# An antibody Fv against a fungal mannose-1-phosphate guanylyltransferase

The site on this Hypocreales mannose-1-phosphate guanylyltransferase posed a problem of mixed charge. Lysine and arginine lay among acidic side chains on short strands and loops, so a binder had to accommodate both signs while paying the cost of stripping water from polar groups.

Target sequence: MIKIGNRVMIGPSVCIFAATHETGVQSRRDGVEYSRPIEIGDDCWIGGHSTIMPGVTIGKGCTIGSGSVVTRSIPDFSVAVGSPARVIKTVEPVPDVE

Starting Fv: VH: EVQLQQSGPELVKPGASVKISCKASGYTSTRYYINWVKQSHGKNLEWIGLIDLDDGDTRYNQKFKGKATLTVDKSSRTAYMELLSLTSEDSAVYYCARHKFGNPAFDVWGAGTTVTVSS VL: DIQMTQTTSSLSASLGDRVTISCRASQDVYLSLHWYQQKPDGTVNLLIFYTKRLKSGVPSRFSGSGSGTDYSLTISNLEQEDIATYFCQQSEDSPWTFGGGTKLEIK

Predicted complex (target, then binder):
Amino acid sequence: MIKIGNRVMIGPSVCIFAATHETGVQSRRDGVEYSRPIEIGDDCWIGGHSTIMPGVTIGKGCTIGSGSVVTRSIPDFSVAVGSPARVIKTVEPVPDVE
Amino acid sequence: EVQLQQSGPELVKPGASVKISCKASGYTSTRYYINWVKQSHGKNLEWIGLIDLDDGDTRYNQKFKGKATLTVDKSSRTAYMELLSLTSEDSAVYYCARHKFGNPAFDVWGAGTTVTVSS
Amino acid sequence: DIQMTQTTSSLSASLGDRVTISCRASQDVYLSLHWYQQKPDGTVNLLIFYTKRLKSGVPSRFSGSGSGTDYSLTISNLEQEDIATYFCQQSEDSPWTFGGGTKLEIK
């Protein structure tokens, strides 16, 4: 399951993966697959060519730099970049736009 | 601000079922989930699962599948948890707690509902 | 499942003291670690989320730290209202799990 909030800007070629497998070869031969939900909060900007991995929650008001691989959840009002993505700063919370 | 109002205490017999409620009141523009948490003997906390008040989607701790069923009345924004086939091990305080969409911390909690299973 | 361990089950300290409550995860939780306070009357409040972020309205004498598998809640200048049980909780992987709690008493 992938749930995306309101006013989310998603750049081109962003990949969002909700399914994963174990690293053990026997498990993959048996066809075992897990679904781990993804959430992207309101007012996020996901830079182009970024990848969002299974089970990640991106908080409200986040900016994900272009070309990032988001492997872990990102708290509200964060700017995260890189592969793996890391929070490099926070931004001041703002009220909703009417 | 969102507040969670839980139903009152329940005294039930073994083998019975009980359904407890968690009514969400107060305005917010933010979508959120209702979680259920069991507290045994005033100490151990166990996450039971969650429900989305808007679409009724649920996620369960596998330990509680078959024991707990989560539902919602969307119009009243009331979450329900039904506990089946009660035993003394189900005697506990049950909390509901919300977390906002995109932020998994439980930032608003109900007062708790005590369920006592007695022979 | 990720097991959360709070090895200290109870703790006594004096008013004005600084105390640190520890929480260890059985595997890396990548900063997805939250702290709750349960008052003696059963009231539960979120204090800290994502390791170190203070919930709005929570006094600045509360702080959190940690990484990997090891996390801490620090309470400075203990006050009477800090009598409570403190729980850590991880949200990295389902099922979400809690530590066993640390009961704080003031003497």
């Amino acid at each position: 399951m992938i749930k995306i909030g309101n006013r989310v800007m998603i750049g081109p070629s962003v990949c969002i993966f909700a399914a994963t497998h174990e690293t053990g070869v026997q498990s993959r031969r048996d066809g075992v697959e897990y679904s781990r939900p993804i959430e992207i909060g309101d007012d996020c900007w996901i830079g182009g060519h970024s990848t969002i991995m299974p089970g990640v929650t991106i908080g409200k008001g986040c900016t994900i730099g272009s070309g990032s691989v988001v492997t872990r959840s990102i708290p509200d009002f964060s700017v995260a970049v890189g592969s793996p993505a890391r929070v490099i700063k926070t931004v001041e919370p703002v009220p909703d736009v009417e | 601000e969102v507040q969670l109002q839980q139903s009152g205490p329940e005294l039930v017999k073994p083998g019975a079922s009980v359904k407890i409620s968690c009514k969400a009141s107060g305005y917010t523009s933010t979508r959120y989930y209702i979680n259920w948490v069991k507290q045994s003997h005033g100490k151990n906390l166990e996450w039971i699962g969650l429900i989305d008040l808007d679409d009724g989607d649920t996620r369960y701790n596998q330990k509680f599948k078959g024991k707990a069923t989560l539902t919602v009345d969307k119009s009243s924004r009331t979450a329900y948890m039904e506990l089946l086939s009660l035993t003394s091990e189900d005697s506990a305080v049950y909390y509901c707690a919300r977390h906002k969409f995109g932020n998994p911390a439980f930032d608003v909690w109900g007062a708790g509902t005590t369920v006592t299973v007695s022979s | 499942d990720i097991q959360m361990t709070q090895t200290t089950s109870s703790l006594s300290a004096s008013l004005g003291d600084r105390v640190t409550i520890s929480c260890r995860a059985s595997q890396d939780v990548y900063l997805s670690l939250h702290w709750y306070q349960q008052k003696p009357d059963g009231t539960v409040n979120l204090l800290i989320f994502y390791t170190k972020r203070l919930k709005s309205g929570v006094p600045s004498r509360f702080s959190g730290s940690g990484s990997g598998t090891d996390y801490s809640l620090t309470i400075s200048n203990l006050e009477q209202e800090d009598i409570a049980t403190y729980f850590c909780q991880q949200s990295e992987d389902s099922p979400w799990t809690f530590g066993g709690g640390t009961k704080l008493e003031i003497k």

Residues are numbered sequentially along each chain. All structures and outcomes here were computed, and none was tested experimentally.

## The heavy-chain loops around target Lys3 and Glu39

The first design put phenylalanine in place of heavy-chain Ser29 and aspartate in place of both heavy-chain Arg31 and Tyr32. With these swaps, the binder ended up binding far worse in the prediction. Ser29 had only grazed target Asp96, Tyr32 had no stable contact, and Arg31 had sat near the like-charged target Lys3. Reversing that charge looked sensible on paper, but the variant could not be placed reliably on the target, and the cause remained unclear.

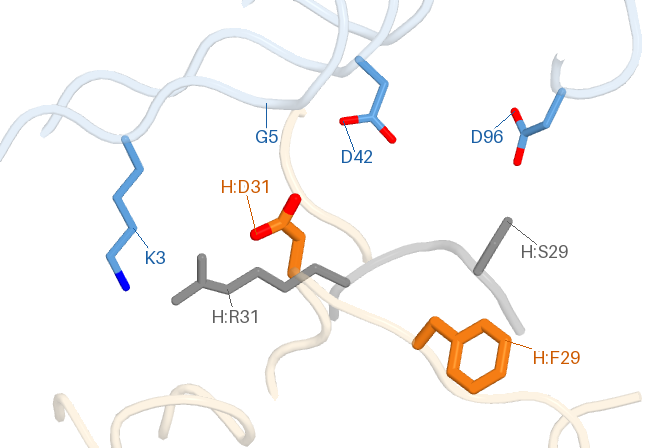
Phenylalanine and aspartate in place of heavy-chain Ser29 and Arg31, laid onto the earlier pose near target Lys3 and Asp96, with old side chains gray, new ones orange and target residues blue. These views use one predicted model apiece and draw its polar contacts as dashes; the text goes by what most predictions agree on, which may be fewer bonds.

Serine in place of heavy-chain Gly102 was a large predicted gain for binding. Both residues hydrogen-bonded to target Glu39 through their backbone, and the serine side chain added no contact. Nearby, heavy-chain Phe101 gained packing against target Ile40, while heavy-chain Lys100 came close to the like-charged target Lys60. Serine is less flexible than glycine and may have steadied the loop. This became the best design so far.

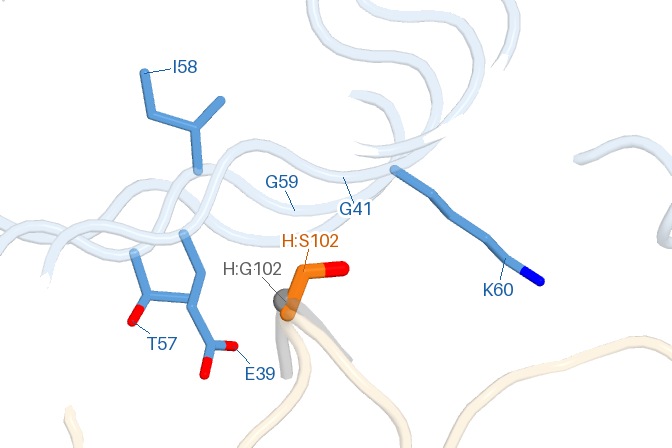
Serine in place of heavy-chain Gly102, with target Glu39, Gly41 and Lys60.

## The light chain along target Arg72 to Ser78, and neighboring heavy-chain loops

Against the best design so far, leucine in place of light-chain Tyr30 was predicted to make a far poorer binder. Tyrosine had both packed against target Arg72 and hydrogen-bonded to it, whereas leucine kept only the packing. A flat ring with a polar tip probably suited this arginine better than a branched hydrocarbon did. Tyr30 stayed.

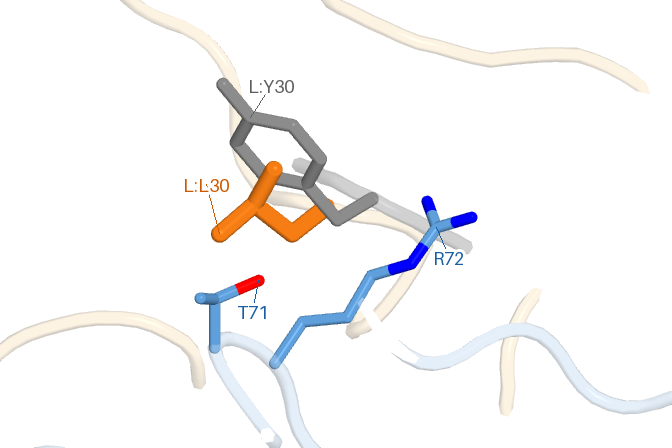
Leucine in place of light-chain Tyr30, beside target Thr71 and Arg72.

The next design had serine in place of heavy-chain Asn103, histidine in place of light-chain Tyr50 and glutamine in place of light-chain Arg53. It ended up with worse computed binding and was dropped. Serine preserved the hydrogen bond to target Asp76, and histidine still lay against target Pro75. Arg53, however, had packed on Pro75 and hydrogen-bonded to target Ser78 and the Asp76 backbone, while the shorter glutamine merely brushed Pro75. That was the clearest loss, although the swaps were not separated.

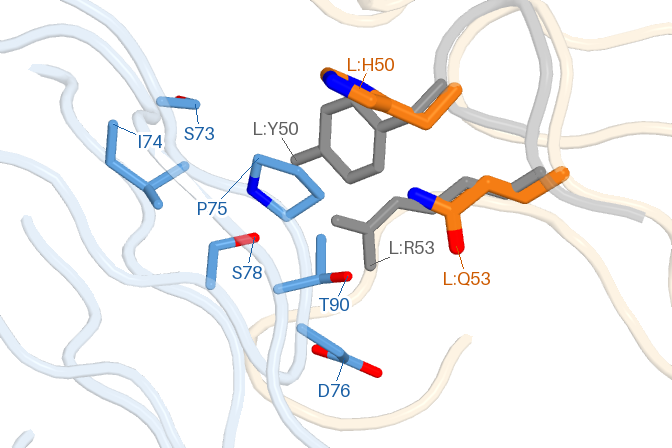
Glutamine and histidine in place of light-chain Arg53 and Tyr50, with target Pro75, Asp76 and Ser78.

Leucine in place of heavy-chain Phe101, proline in place of light-chain Tyr30 and lysine in place of light-chain Arg53 together made a large loss for predicted binding. No dependable pose emerged. Phe101 had covered target Lys3, Glu39, Ile40 and Gly41, and the other two had held the stretch from target Arg72 to Ser78. Removing two rings and a guanidinium group may have weakened both sides of the interface at once, and none of the swaps was kept.

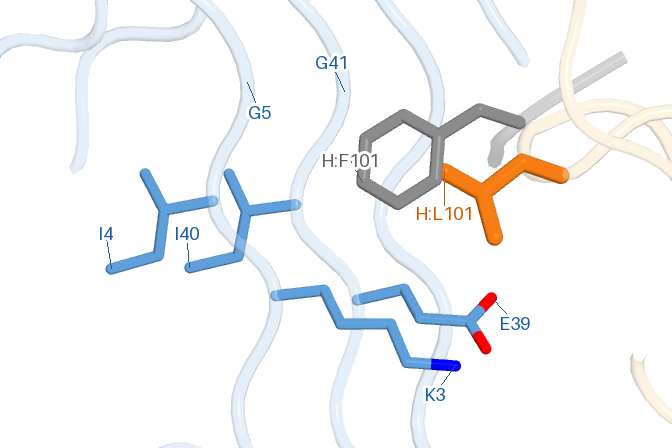
Leucine in place of heavy-chain Phe101, with target Lys3, Glu39, Ile40 and Gly41.

## The target's tail and the Glu39 and Arg72 patches

Arginine in place of heavy-chain Ser29 was predicted to leave binding about unchanged. Serine had hydrogen-bonded to the backbone of target Val97 and rested against target Glu98. Arginine also rested there, moving the hydrogen bond to the Glu98 backbone without forming a salt bridge. One contact with the target's tail had apparently been traded for an equivalent one, and Ser29 remained.

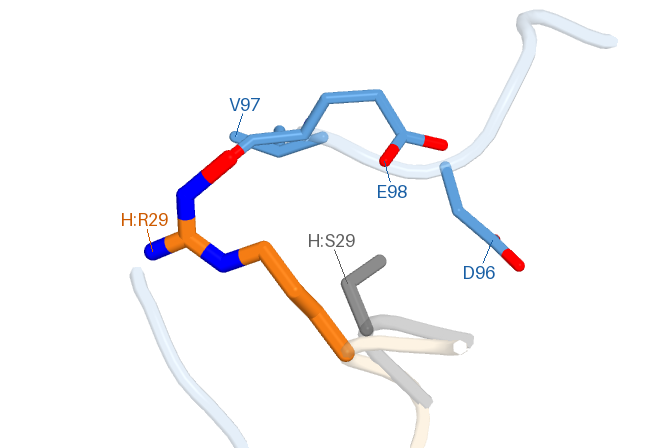
Arginine in place of heavy-chain Ser29, beside target Asp96, Val97 and Glu98.

As for histidine in place of heavy-chain Tyr33 with glutamine in place of light-chain Tyr30, the modelled binder ended up binding far worse. Histidine retained the packing and hydrogen bond with target Glu39. Glutamine lay against target Arg72 but lost the hydrogen bond, as leucine had. Light-chain Glu92 gained packing on Arg72, but light-chain Arg53 let go of target Pro75 and Ser78. The pair was discarded, with the contacts suggesting that polarity alone could not replace Tyr30.

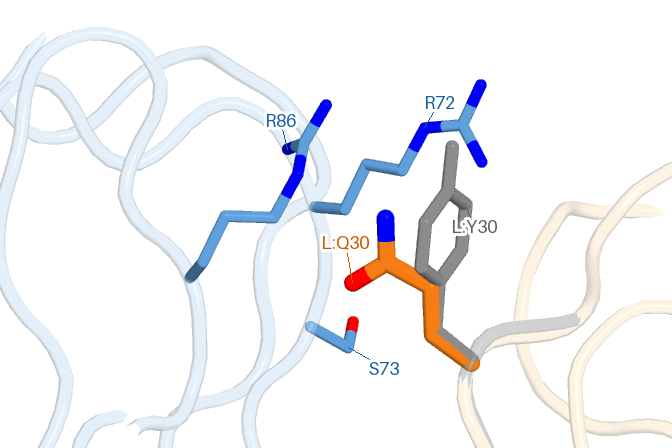
Glutamine in place of light-chain Tyr30 near target Arg72, Ser73 and Arg86, with the old binder laid onto the new pose.

Glutamine in place of light-chain Tyr30, this time with tyrosine in place of light-chain Arg53, was a large computed loss for binding. Glutamine again offered target Arg72 only packing. The new tyrosine covered target Pro75 but did not reproduce arginine's hydrogen bonds to target Ser78 and the Asp76 backbone. Either loss could have contributed, and both original residues stayed.

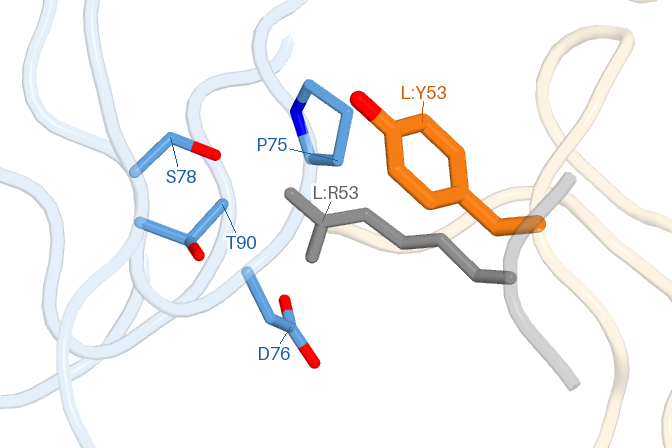
Tyrosine in place of light-chain Arg53, with target Pro75, Asp76 and Ser78.

## Charged residues across the two chains

Against the best design so far, arginine in place of heavy-chain His99, glutamate in place of heavy-chain Pro104 and aspartate in place of light-chain Glu92 were predicted to give a better binder. Neither His99 nor Pro104 had touched the target consistently. Arg99 now formed a salt bridge with target Glu39, and Glu104 packed on target Thr57 and hydrogen-bonded to it and to target Ser73. Asp92 kept the existing salt bridge to target Arg72, and heavy-chain Lys100 was no longer close to target Lys60. The new polar pairings plausibly explained the gain, though no swap was tested alone. All three were carried forward.

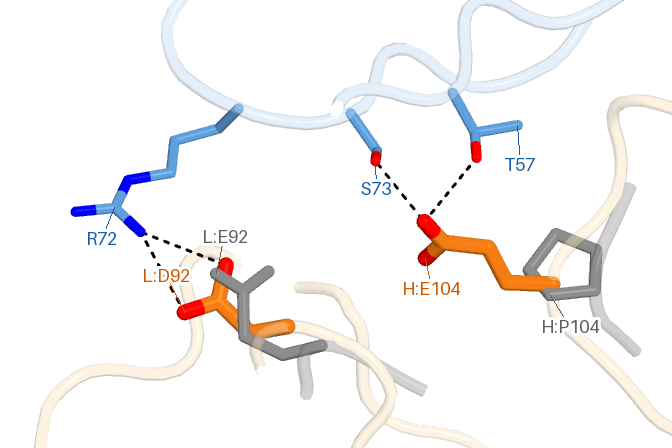
Glutamate in place of heavy-chain Pro104 and aspartate in place of light-chain Glu92, with target Thr57, Arg72 and Ser73.

With leucine in place of heavy-chain Asp57, arginine in place of light-chain Tyr30 and lysine in place of light-chain Ser32, the binder ended up far worse in predicted binding. Asp57 had formed a salt bridge with target Lys3, Tyr30 had lain against target Arg72, and Ser32 had skimmed target Ser73. The variant had no trustworthy pose and was set aside. Added positive charge near Arg72 may have been repelled, but that was only an inference from the earlier structure.

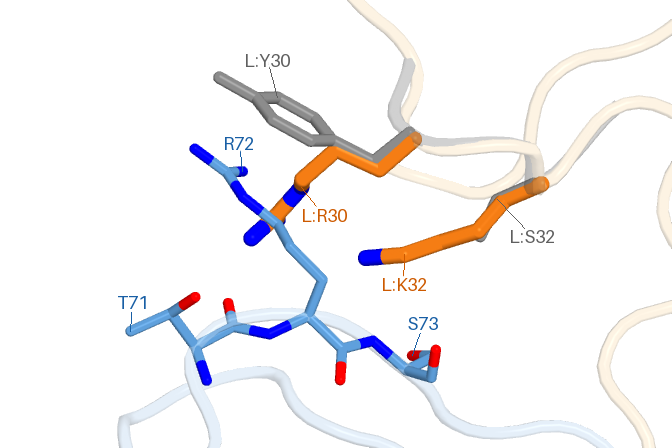
Arginine and lysine in place of light-chain Tyr30 and Ser32, laid onto the earlier pose beside target Arg72 and Ser73.

## The rim of the Lys3 and Glu39 patch

Phenylalanine in place of heavy-chain Tyr33, together with isoleucine in place of light-chain Thr51, was a predicted gain for binding. Phenylalanine kept the packing on target Glu39 and gave up the hydrogen bond, perhaps affordably now that heavy-chain Arg99 paired with that carboxylate. Neither residue at light-chain position 51 made a lasting contact. Elsewhere, light-chain Leu31 gained packing on target Pro75, light-chain Asp93 bridged to target Arg36, and heavy-chain Glu104 lost its hydrogen bond to target Thr57. The benefit may have been indirect, and both swaps entered the best design so far.

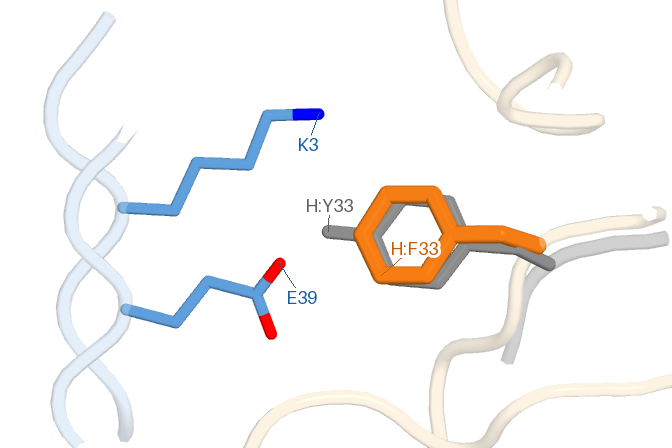
Phenylalanine in place of heavy-chain Tyr33, with target Lys3 and Glu39.

Lysine in place of heavy-chain Arg31 was predicted to leave an essentially unchanged binder. It preserved the positive charge near target Lys3 but lost arginine's packing there, and the salt bridge from heavy-chain Asp57 to Lys3 also disappeared. Those contacts seemed to matter little. Arg31 was retained.

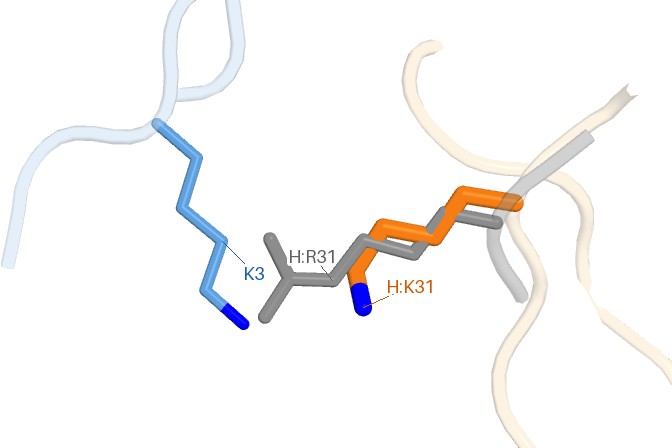
Lysine in place of heavy-chain Arg31, beside target Lys3.

As for tyrosine in place of heavy-chain Asp57, the binder was computed to bind about as well as before. The salt bridge to target Lys3 gave way to packing on target Met1, and heavy-chain Phe33 took over from Arg31 in packing against Lys3. Heavy-chain Asp52 and Asp55 also paired with that lysine, which probably made Asp57 replaceable. The swap was not adopted.

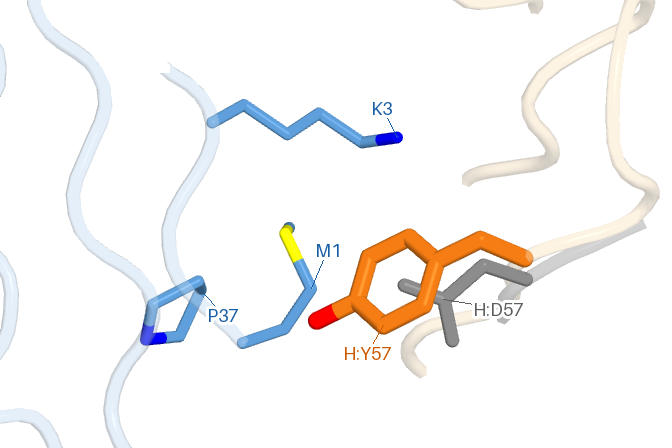
Tyrosine in place of heavy-chain Asp57, with target Met1, Lys3 and Pro37.

## The tip of the third heavy-chain loop

Tyrosine in place of heavy-chain Phe101 with leucine in place of heavy-chain Ser102 was a large loss for modelled binding. Phe101 had nestled against target Lys3, Ile4, Gly5, Glu39 and Ile40, next to the backbone hydrogen bond from Ser102 to Glu39. The variant could not be positioned with confidence and was rejected. The extra hydroxyl, the bulkier neighbor or both may have disturbed this close fit.

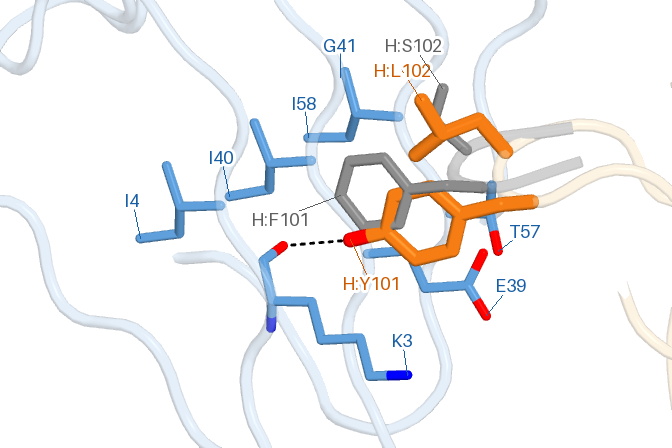
Tyrosine and leucine in place of heavy-chain Phe101 and Ser102, with target Lys3, Glu39, Ile40 and Thr57.

Against the best design so far, glutamine in place of heavy-chain Ser102 was predicted to make a poorer binder. It kept the backbone hydrogen bond to target Glu39, added one to the backbone of target Asp42, and packed on target Gly41 and Lys60. Heavy-chain Phe33, Asp57 and Phe101 gained packing too. The contacts therefore did not explain the loss, though confining a long polar side chain may have cost more than it returned. Ser102 stayed.

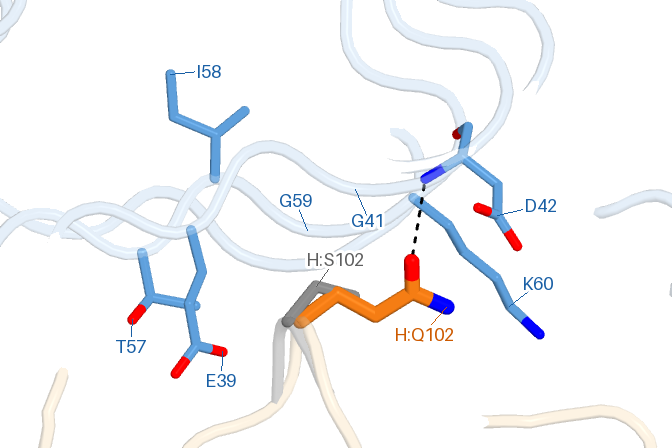
Glutamine in place of heavy-chain Ser102, with target Glu39, Gly41, Asp42 and Lys60.

## The whole interface

The best design overall carried heavy-chain Phe33, Arg99, Ser102 and Glu104 with light-chain Ile51 and Asp92. It was predicted to bind far better than the starting Fv, with a confidently modelled interface.

Final Fv: VH: EVQLQQSGPELVKPGASVKISCKASGYTSTRYFINWVKQSHGKNLEWIGLIDLDDGDTRYNQKFKGKATLTVDKSSRTAYMELLSLTSEDSAVYYCARRKFSNEAFDVWGAGTTVTVSS VL: DIQMTQTTSSLSASLGDRVTISCRASQDVYLSLHWYQQKPDGTVNLLIFYIKRLKSGVPSRFSGSGSGTDYSLTISNLEQEDIATYFCQQSDDSPWTFGGGTKLEIK

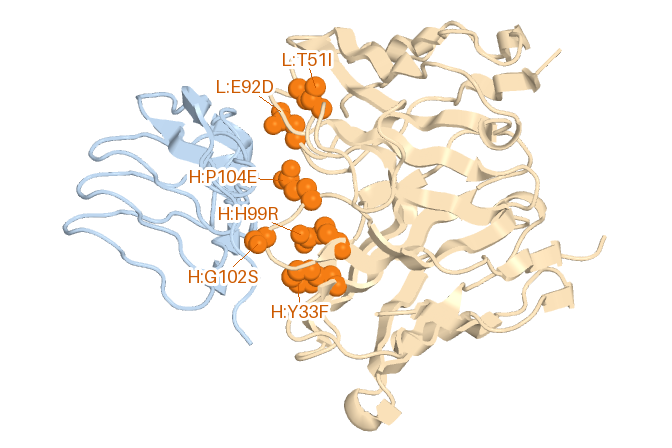
The final complex, with the target pale blue, the binder pale orange and the side chains that differ from the start as orange spheres.

On the heavy chain, the predictions favored phenylalanine at 101, spread over target Lys3 to Gly5, Glu39 and Ile40, beside a small serine at 102 whose backbone bonded to Glu39. They also favored, as parts of combined swaps, arginine at 99 and phenylalanine at 33 against Glu39, and glutamate at 104 reaching target Thr57 and Ser73. Aspartates at 52 and 55 paired with Lys3 but were never varied, while positions 29, 31 and 57 each tolerated an alternative.

On the light chain, the predictions favored tyrosine at 30, which finally packed on target Arg72 and Arg86 and hydrogen-bonded to the target Val87 backbone. Arginine at 53 reached target Pro75, Asp76 and Ser78, Leu31 and Tyr50 covered Pro75, and acidic residues at 92 and 93 met target Arg72 and Arg36. The changes to avoid were replacing light-chain Tyr30, enlarging heavy-chain Ser102 and, on the weaker evidence of combined swaps, replacing heavy-chain Phe101 or light-chain Arg53.